Notebook: a minibinder against riboflavin kinase

The surface that the binder covers on riboflavin kinase from Anaeramoeba flamelloides is a patchwork of loops, strands and helices, with hydrophobic and aromatic side chains set among charged ones. The target chain shown here may be one domain of the protein. The binder is a 92-residue, three-helix minibinder.

Target sequence: MTYLEKPIFLEGTVVHGYGRGKKINCPTANLNSPSLEEKLKDLENGVYFGWARINNDENIYKMVMSFGYNVYFGNKQFTIEAHLLHNFESDFYDQNLRLLVNGFIRPMLNFDSLEKLLKAIENDKSIAKIELEKEQFLKGQKNEFITKQI

Starting binder: MDEEEFRREVRELRRRILEILDEIIKYIRALGLEDEFQPYQQNLAFYYAELEENVKSGSKDRDEILRRLRDFRDFLEEELPPFRELYREEFR

Predicted starting complex, target first:
């Protein structure tokens, strides 16, 4: 696990996720902007932690972000999948999403069972919850990028 | 919907979802394609983990939770055959 020297700021429109062009009724941040590709070209594939805000919602949410190439069936594109650590009552597709990325949890790994993959994801969420309560990251809830109205 | 019916429906959907996810992961490994499908497998597991949080929270509309579980199950049913076909061709 590694802390970023400077946080990464990402903004875009929430789209339906998933690499085969099929919609899944789950919230994901598929940020579709050419400027994001340049920002992310040297970023290591893996799982990250940070803060998220939807539109001008009252709350700032903890999040886990999966970043990497999707090479499924010969298609290559970056995917940014954000899992906001909050149970939303409705979908937020087509809404603005801002991410403040603070740290790197782990690289993408090969797992020899579904159980191990699911356990790794639960650990990612636990790490994010713990790390974002530390003073150096807790102040991210007050960062102007996240707090300004849009 | 009553609580007993909801829990039974969730149990059946969860069982099928986990069965398909396990099969997809097994086919990817048997085909030697783990590196190519790392983000794919990660993202499927992320979606499943989110659905489980919806069920566990108890604060959501039960009909909405079932709709999301059914949608994911149906999506996975469509994802599985391409991997099965690749496996069949490789090991025929």

At the start, the binder's helix 1 rests on target Leu114 and Asp112. Helix 2 runs through the middle of the interface, reaching Tyr72, Ser66, Glu81, Arg106 and Leu117. Helix 3 faces Arg20, Ile24 and Asp91. All structures are computed models, and whether an edit helps, harms or spares binding is likewise a computed judgment, not a measurement. Each mutant is built on the reference, meaning the best design so far.

Trial 1. The edits are Ile25→Val, Glu53→Trp and Lys60→Arg, and predicted binding is essentially unchanged, so the reference stays. On helix 1, Val25 still touches target Leu114, as Ile25 does. On helix 2, Glu53 forms a salt bridge with target Lys125 but lies close to like-charged Glu122; Trp53 rests on Leu85 and His86 instead. In the loop after helix 2, Arg60 keeps the hydrogen bond to the backbone of Phe88, probably because it is as positive and polar as lysine.

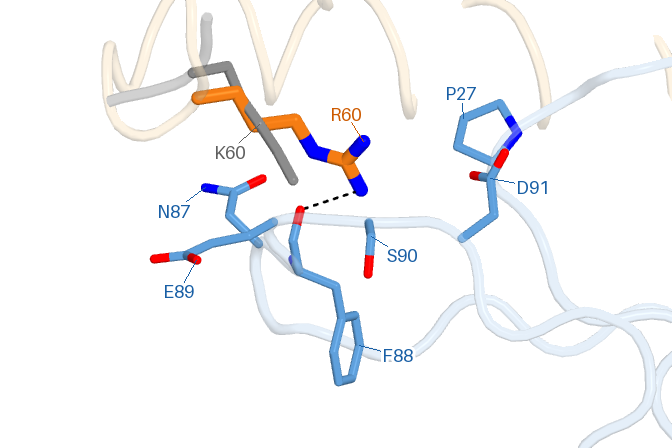
Close-up of Lys60→Arg beside target Phe88, Glu89 and Asp91, with the old side chain gray, the new one orange and the target's residues blue. Dashes in these pictures mark polar contacts in a single prediction; a bond that most other predictions lack is treated as absent in the text.

Trial 2. With Tyr40→Ser, Leu44→Met, Arg67→Gln and Glu85→Gln, the mutant ranks lower than the reference, which is kept. Tyr40, on helix 2, lies against target Tyr18 and Tyr72, while Ser40 has no lasting contact. Positions 44 and 85 touch nothing steadily before or after, and Arg67 makes only marginal contact, which Gln67 loses. Losing the aromatic ring at 40 is the likeliest cost, though the edits are not separated.

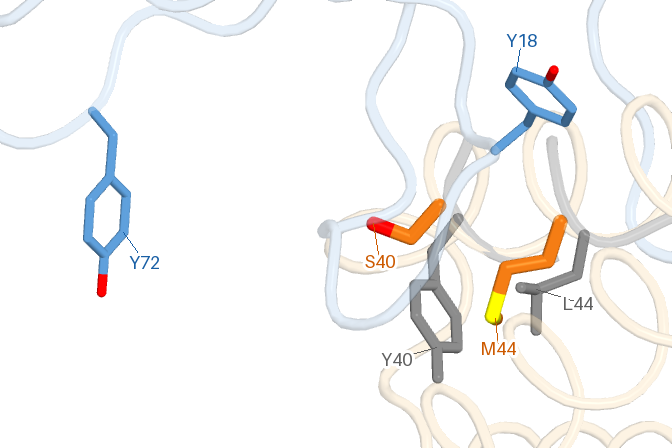
Close-up of Tyr40→Ser and Leu44→Met, with target Tyr18 and Tyr72.

Trial 3. Glu36→Lys, Asn54→Thr, Lys60→Met and Arg68→Thr go in together, and computed binding goes neither up nor down; the reference stands. Lys36 still touches target Val71. The other three give up polar contacts: Asn54 its hydrogen bond to Asn87, Lys60 its bond to the backbone of Phe88, and Arg68 its salt bridge with Asp91. These interactions apparently add little to the prediction, at least in this combination.

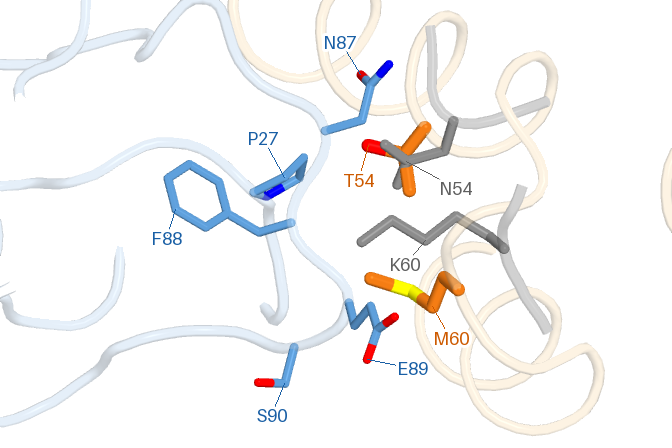
Close-up of Lys60→Met and Asn54→Thr, with target Asn87, Phe88 and Glu89.

Trial 4. Glu36→Asp, Asn43→His, Tyr48→Met and Glu53→Asn are expected to reduce affinity by a large margin, and none is carried forward. All four sit on helix 2. Asn43 hydrogen-bonds to target Ser66 and touches Glu81; His43 keeps only Glu81. Met48 stays on Leu118, Asp36 shifts from Val71 to Tyr72, and Asn53 trades the salt bridge with Lys125 for a hydrogen bond to Asn87. These modest changes do not explain so large a drop.

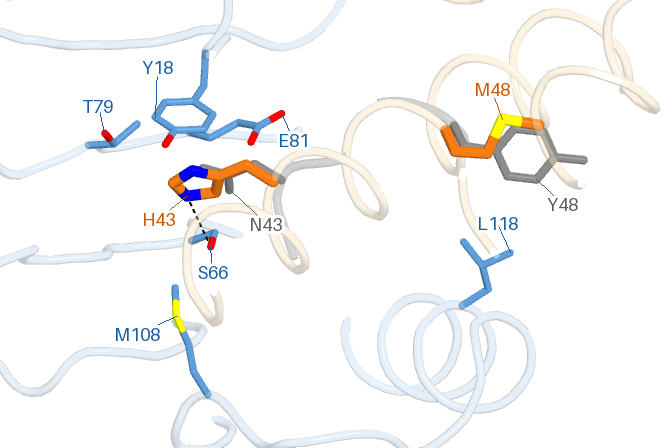
Close-up of Asn43→His and Tyr48→Met, with target Ser66, Glu81 and Leu118.

Trial 5. Here the edits are Asn54→Thr, Glu79→Trp and Leu86→Val; predicted binding is strongly reduced and the reference stays. Glu79, on helix 3, has a salt bridge with target Arg20 and a hydrogen bond to Tyr72, whereas Trp79 merely grazes Gly19. Thr54 and Val86 lose smaller contacts. Thr54 also appears in trial 3 without a penalty, so suspicion falls on position 79, where a neutral ring cannot replace the negative charge facing Arg20. Val86 remains a possible contributor.

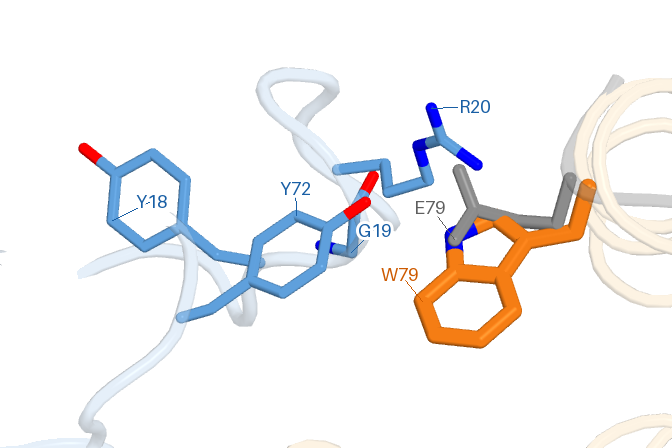
Close-up of Glu79→Trp, with target Gly19, Arg20 and Tyr72.

Trial 6. The mutant carrying Ile25→Tyr, Phe72→Ile and Glu79→Val ranks far lower, and the reference is retained. The model cannot place this binder reliably, so its new contacts cannot be read. In the reference, Ile25 rests on target Leu114, Phe72 on Ile24, and Glu79 pairs with Arg20 and Tyr72. Valine cannot supply the charge that Arg20 meets at position 79, a plausible part of the loss, but the other two edits may matter as much.

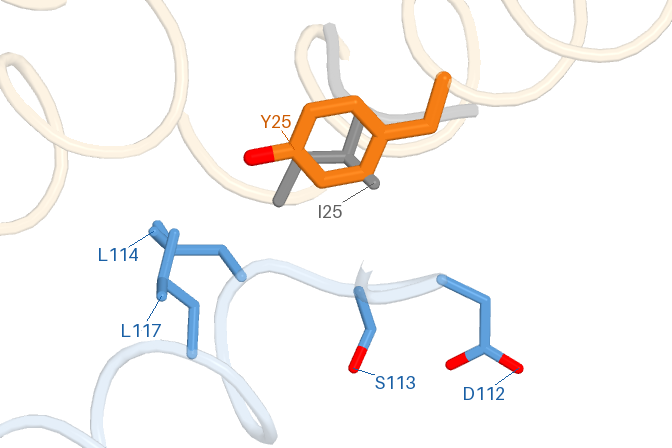
Close-up of Ile25→Tyr, with target Asp112, Ser113, Leu114 and Leu117.

Trial 7. Glu34→Ser, Arg68→Lys, Glu78→Ser and Phe83→Leu leave predicted binding about where it was, and the reference does not change. Ser34 still meets target Asn110. Lys68 keeps the salt bridge with Asp91, as its matching positive charge would suggest. On helix 3, Ser78 loses the salt bridge with Lys22, and Leu83 no longer reaches Tyr72. Elsewhere, Gln42 gains a hydrogen bond to Ser66.

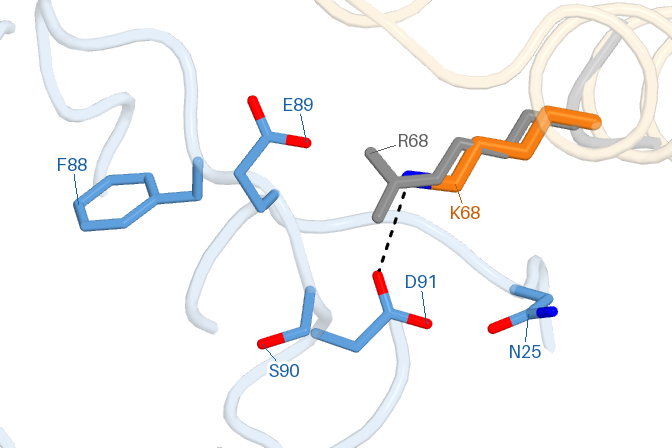
Close-up of Arg68→Lys, with target Phe88, Glu89 and Asp91.

Trial 8. Tyr40→His, Phe46→Ile, Tyr48→Ile and Glu53→Asp make a mutant whose computed binding goes down, so the reference remains. His40 keeps target Tyr72 but loses Tyr18. Ile46 holds on to Ile121 and reaches His83, giving up Val64 and Ser66. Ile48 has only slight contact with Leu118, where Tyr48 sits firmly. Asp53 behaves like Glu53. Lost aromatic surface at 40 and 48 may be the cost, though no single edit is isolated.

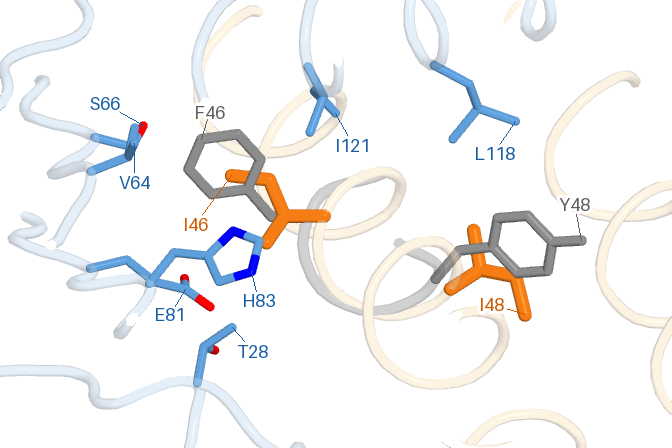
Close-up of Phe46→Ile and Tyr48→Ile, with target Val64, Ser66, His83, Leu118 and Ile121.

Trial 9. For Asp22→Phe, Arg29→Tyr, Glu50→Leu and Arg68→Leu, predicted binding is reduced, and the reference holds. Phe22 grazes target Leu114 just as Asp22 does. Tyr29 exchanges a hydrogen bond to the backbone of Asp112 for one to the backbone of Phe111. Leu50 keeps Pro27 and His83 and adds Thr28. Leu68 loses the salt bridge with Asp91, but so does Thr68 in trial 3, at no predicted cost. The contacts leave this result unexplained.

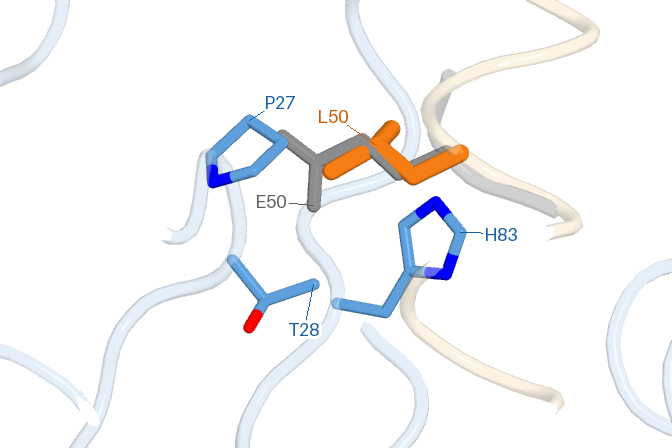
Close-up of Glu50→Leu, with target Pro27, Thr28 and His83.

Trial 10. Pro39→Asn, Gln42→His and Pro82→Tyr come together, and predicted binding is improved; this mutant becomes the reference, carrying all three edits. Pro39 barely meets the target, whereas Asn39 hydrogen-bonds to the backbone of Gly68 and to Asn70 and Thr79. His42 keeps the hydrogen bond to Arg106 and adds one to Ser66. On helix 3, Tyr82 stays on Arg20 and also reaches Tyr72 and Phe73. The added polar and aromatic contacts probably account for the gain, in shares that cannot be assigned.

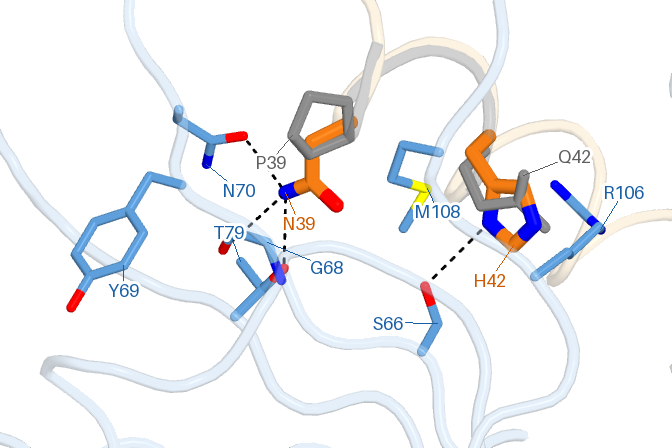
Close-up of Gln42→His and Pro39→Asn, with target Ser66, Gly68, Asn70, Thr79 and Arg106.

Trial 11. Glu36→Ala, Gln41→Thr, Ala45→Leu and Arg67→Glu give a mutant that ranks level with the new reference, which stays. Leu45 widens its contact from target Leu117 to Leu114, Leu117 and Leu118, and Thr41 reaches Phe111. Against that, Ala36 loses Tyr72, Glu67 loses the salt bridge that Arg67 makes with Asp91, and Asp35 drops its hydrogen bond to Asn110. The hydrophobic gains may simply be offset by these losses.

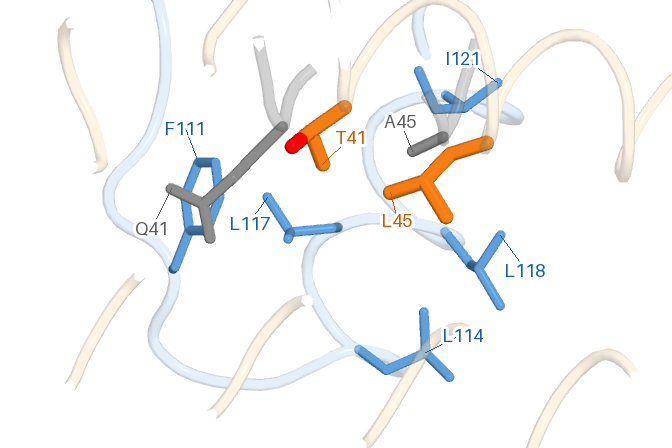
Close-up of Ala45→Leu and Gln41→Thr, with target Phe111, Leu114, Leu117 and Leu118.

Trial 12. Glu50→Lys, Arg68→Tyr and Leu86→Phe are not expected to enhance or reduce affinity, and the reference is unchanged. Lys50 keeps target Pro27, Thr28 and His83, and swaps a hydrogen bond to His83 for bonds to the backbone of Leu84 and His86. Tyr68 replaces the salt bridge with Asp91 by a hydrogen bond and touches Cys26 and Pro27. Phe86 settles on Tyr72, which Leu86 only grazes. Here, extra contact does not translate into a better prediction.

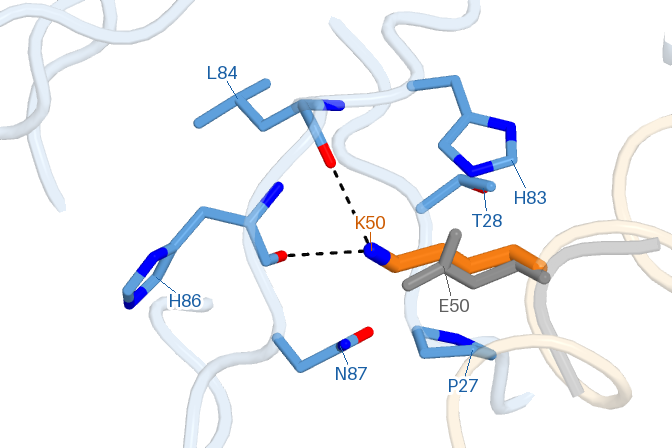
Close-up of Glu50→Lys, with target Pro27, His83, Leu84 and His86.

Trial 13. Arg29→Lys, Glu50→Gln and Lys60→Gln produce no real change in predicted binding, and the reference continues. Lys29 forms a salt bridge with target Asp112, where Arg29 only rests against it. Gln50 keeps its neighbors but not the hydrogen bond to His83. Gln60 loses the bond to the backbone of Phe88, which again looks dispensable, as it does with Met60 in trial 3.

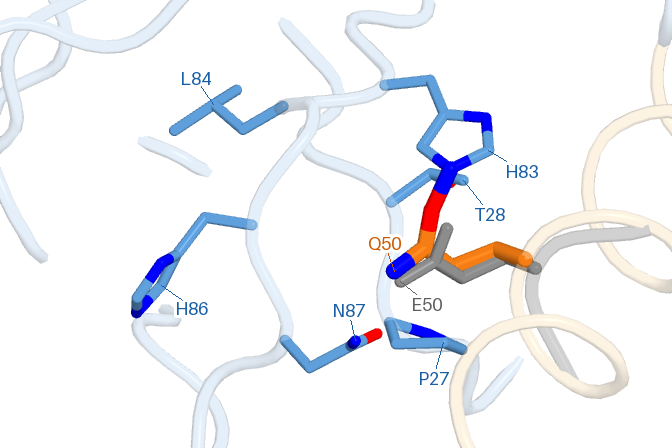
Close-up of Glu50→Gln, with target Pro27, Thr28 and His83.

Trial 14. The edits Glu34→Phe, Asp35→Lys and Asp71→Glu yield a mutant predicted to bind about as well as the reference, which is kept. Phe34 adds target Met108 and Leu109 to the existing contact with Asn110. Lys35 gives up the hydrogen bond to Asn110, and Gln38 loses its own, while Arg29 gains one there. Glu71 grazes Asn25 as Asp71 does. New hydrophobic contact and lost polar contact may cancel out.

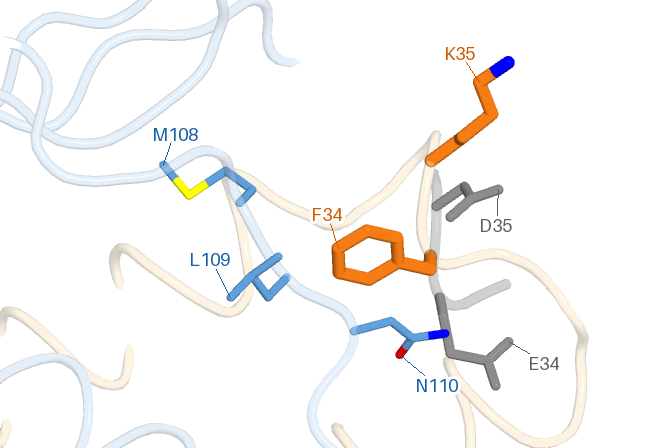
Close-up of Glu34→Phe and Asp35→Lys, with target Met108, Leu109 and Asn110.

Trial 15. Gln38→Tyr, Asp71→Tyr and Tyr82→Asp send computed binding down sharply, and the reference stays. Tyr38 still touches target Met108 and Asn110 but loses Leu109 and the hydrogen bond to Asn110. Tyr71 lies on Asn25. Asp82 gains a salt bridge with Arg20 yet abandons Tyr72 and Phe73. A small charged group is probably a poor stand-in for an aromatic ring there, although Tyr38 and Tyr71 could share the blame.

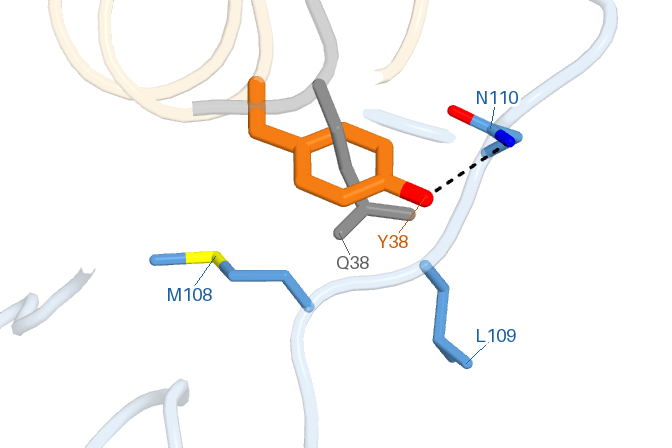
Close-up of Gln38→Tyr, with target Met108, Leu109 and Asn110.

Trial 16. Ile25→Met, Gln38→Asn, Tyr47→Arg and Ser59→Val form a mutant that ranks higher, and it becomes the reference with all four edits. Met25 extends from target Leu114 to Phe111, Ser113 and Leu117. Asn38 keeps the hydrogen bond to Asn110 and adds one to the backbone of Met108. Arg47 gives up Ile24, Cys26 and Thr28 but forms a salt bridge with Glu81, a sensible pairing of opposite charges. Val59 sits firmly on Asn87 and Glu89. Which edit matters most is unresolved.

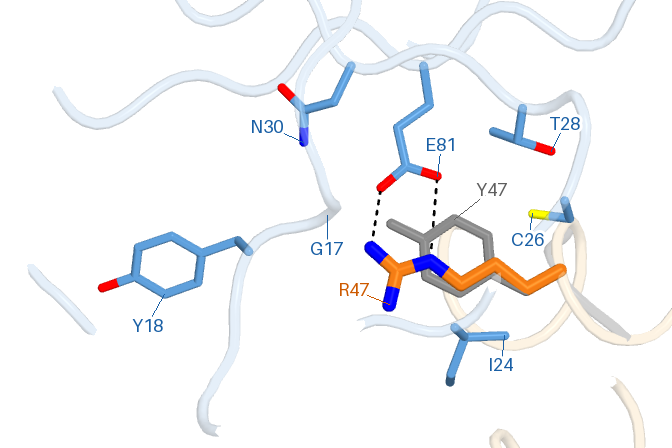
Close-up of Tyr47→Arg, with target Ile24, Cys26, Thr28 and Glu81.

Trial 17. Glu34→Gln, Phe46→Arg and Arg68→Lys leave predicted binding unchanged, so the reference is not replaced. Gln34 stays on target Asn110 and adds a hydrogen bond to the backbone of Phe111. Arg46 gives up Val47, Val64, Ser66 and His83, keeps Ile121, and gains a salt bridge with Glu81 and a hydrogen bond to Thr28. Lys68 retains the salt bridge with Asp91. At 46, the new charge pairing may compensate for the lost hydrophobic contact.

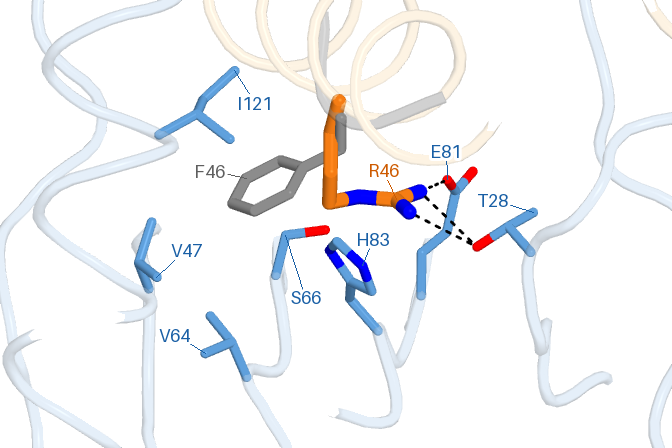
Close-up of Phe46→Arg, with target Val47, Val64, Ser66, Glu81 and Ile121.

The best design overall is the mutant from trial 16. It differs from the start by Met25, Asn38, Asn39, His42, Arg47, Val59 and Tyr82, and its predicted binding is better than the start's.

Final binder: MDEEEFRREVRELRRRILEILDEIMKYIRALGLEDEFNNYQHNLAFRYAELEENVKSGVKDRDEILRRLRDFRDFLEEELPYFRELYREEFR

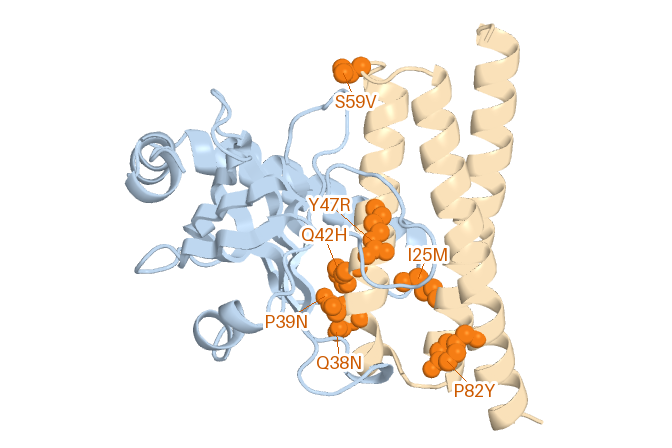
The whole final complex, with the target pale blue, the binder pale orange and the side chains that differ from the start shown as orange spheres.

What this target wants from a binder, as far as the predictions go, is a central helix with mixed chemistry. Asn38, Asn39 and His42 offer polar groups to target Asn110, Asn70, Thr79 and Arg106, and Arg47 answers the negative charge of Glu81. Tyr40 is best left aromatic, since both replacements fall in lower-ranked mutants. Position 25 favors a flexible hydrophobic chain such as methionine against Leu114 and its neighbors; valine is tolerated, while tyrosine appears only in a failed combination.

On helix 3, the predictions favor a negative charge at 79 facing Arg20, as both mutants lacking it rank far lower, and an aromatic ring at 82 near Tyr72 and Phe73. Positions 34, 60 and 68 look forgiving: varied replacements leave the prediction level, apart from Leu68 in one lower-ranked group. Position 50 accepts lysine or glutamine, with leucine in doubt for the same reason. Changes at 43 and 48 call for caution, though neither is tested alone. Most of these lessons come from grouped edits, so they are leads for single-edit tests, not settled rules.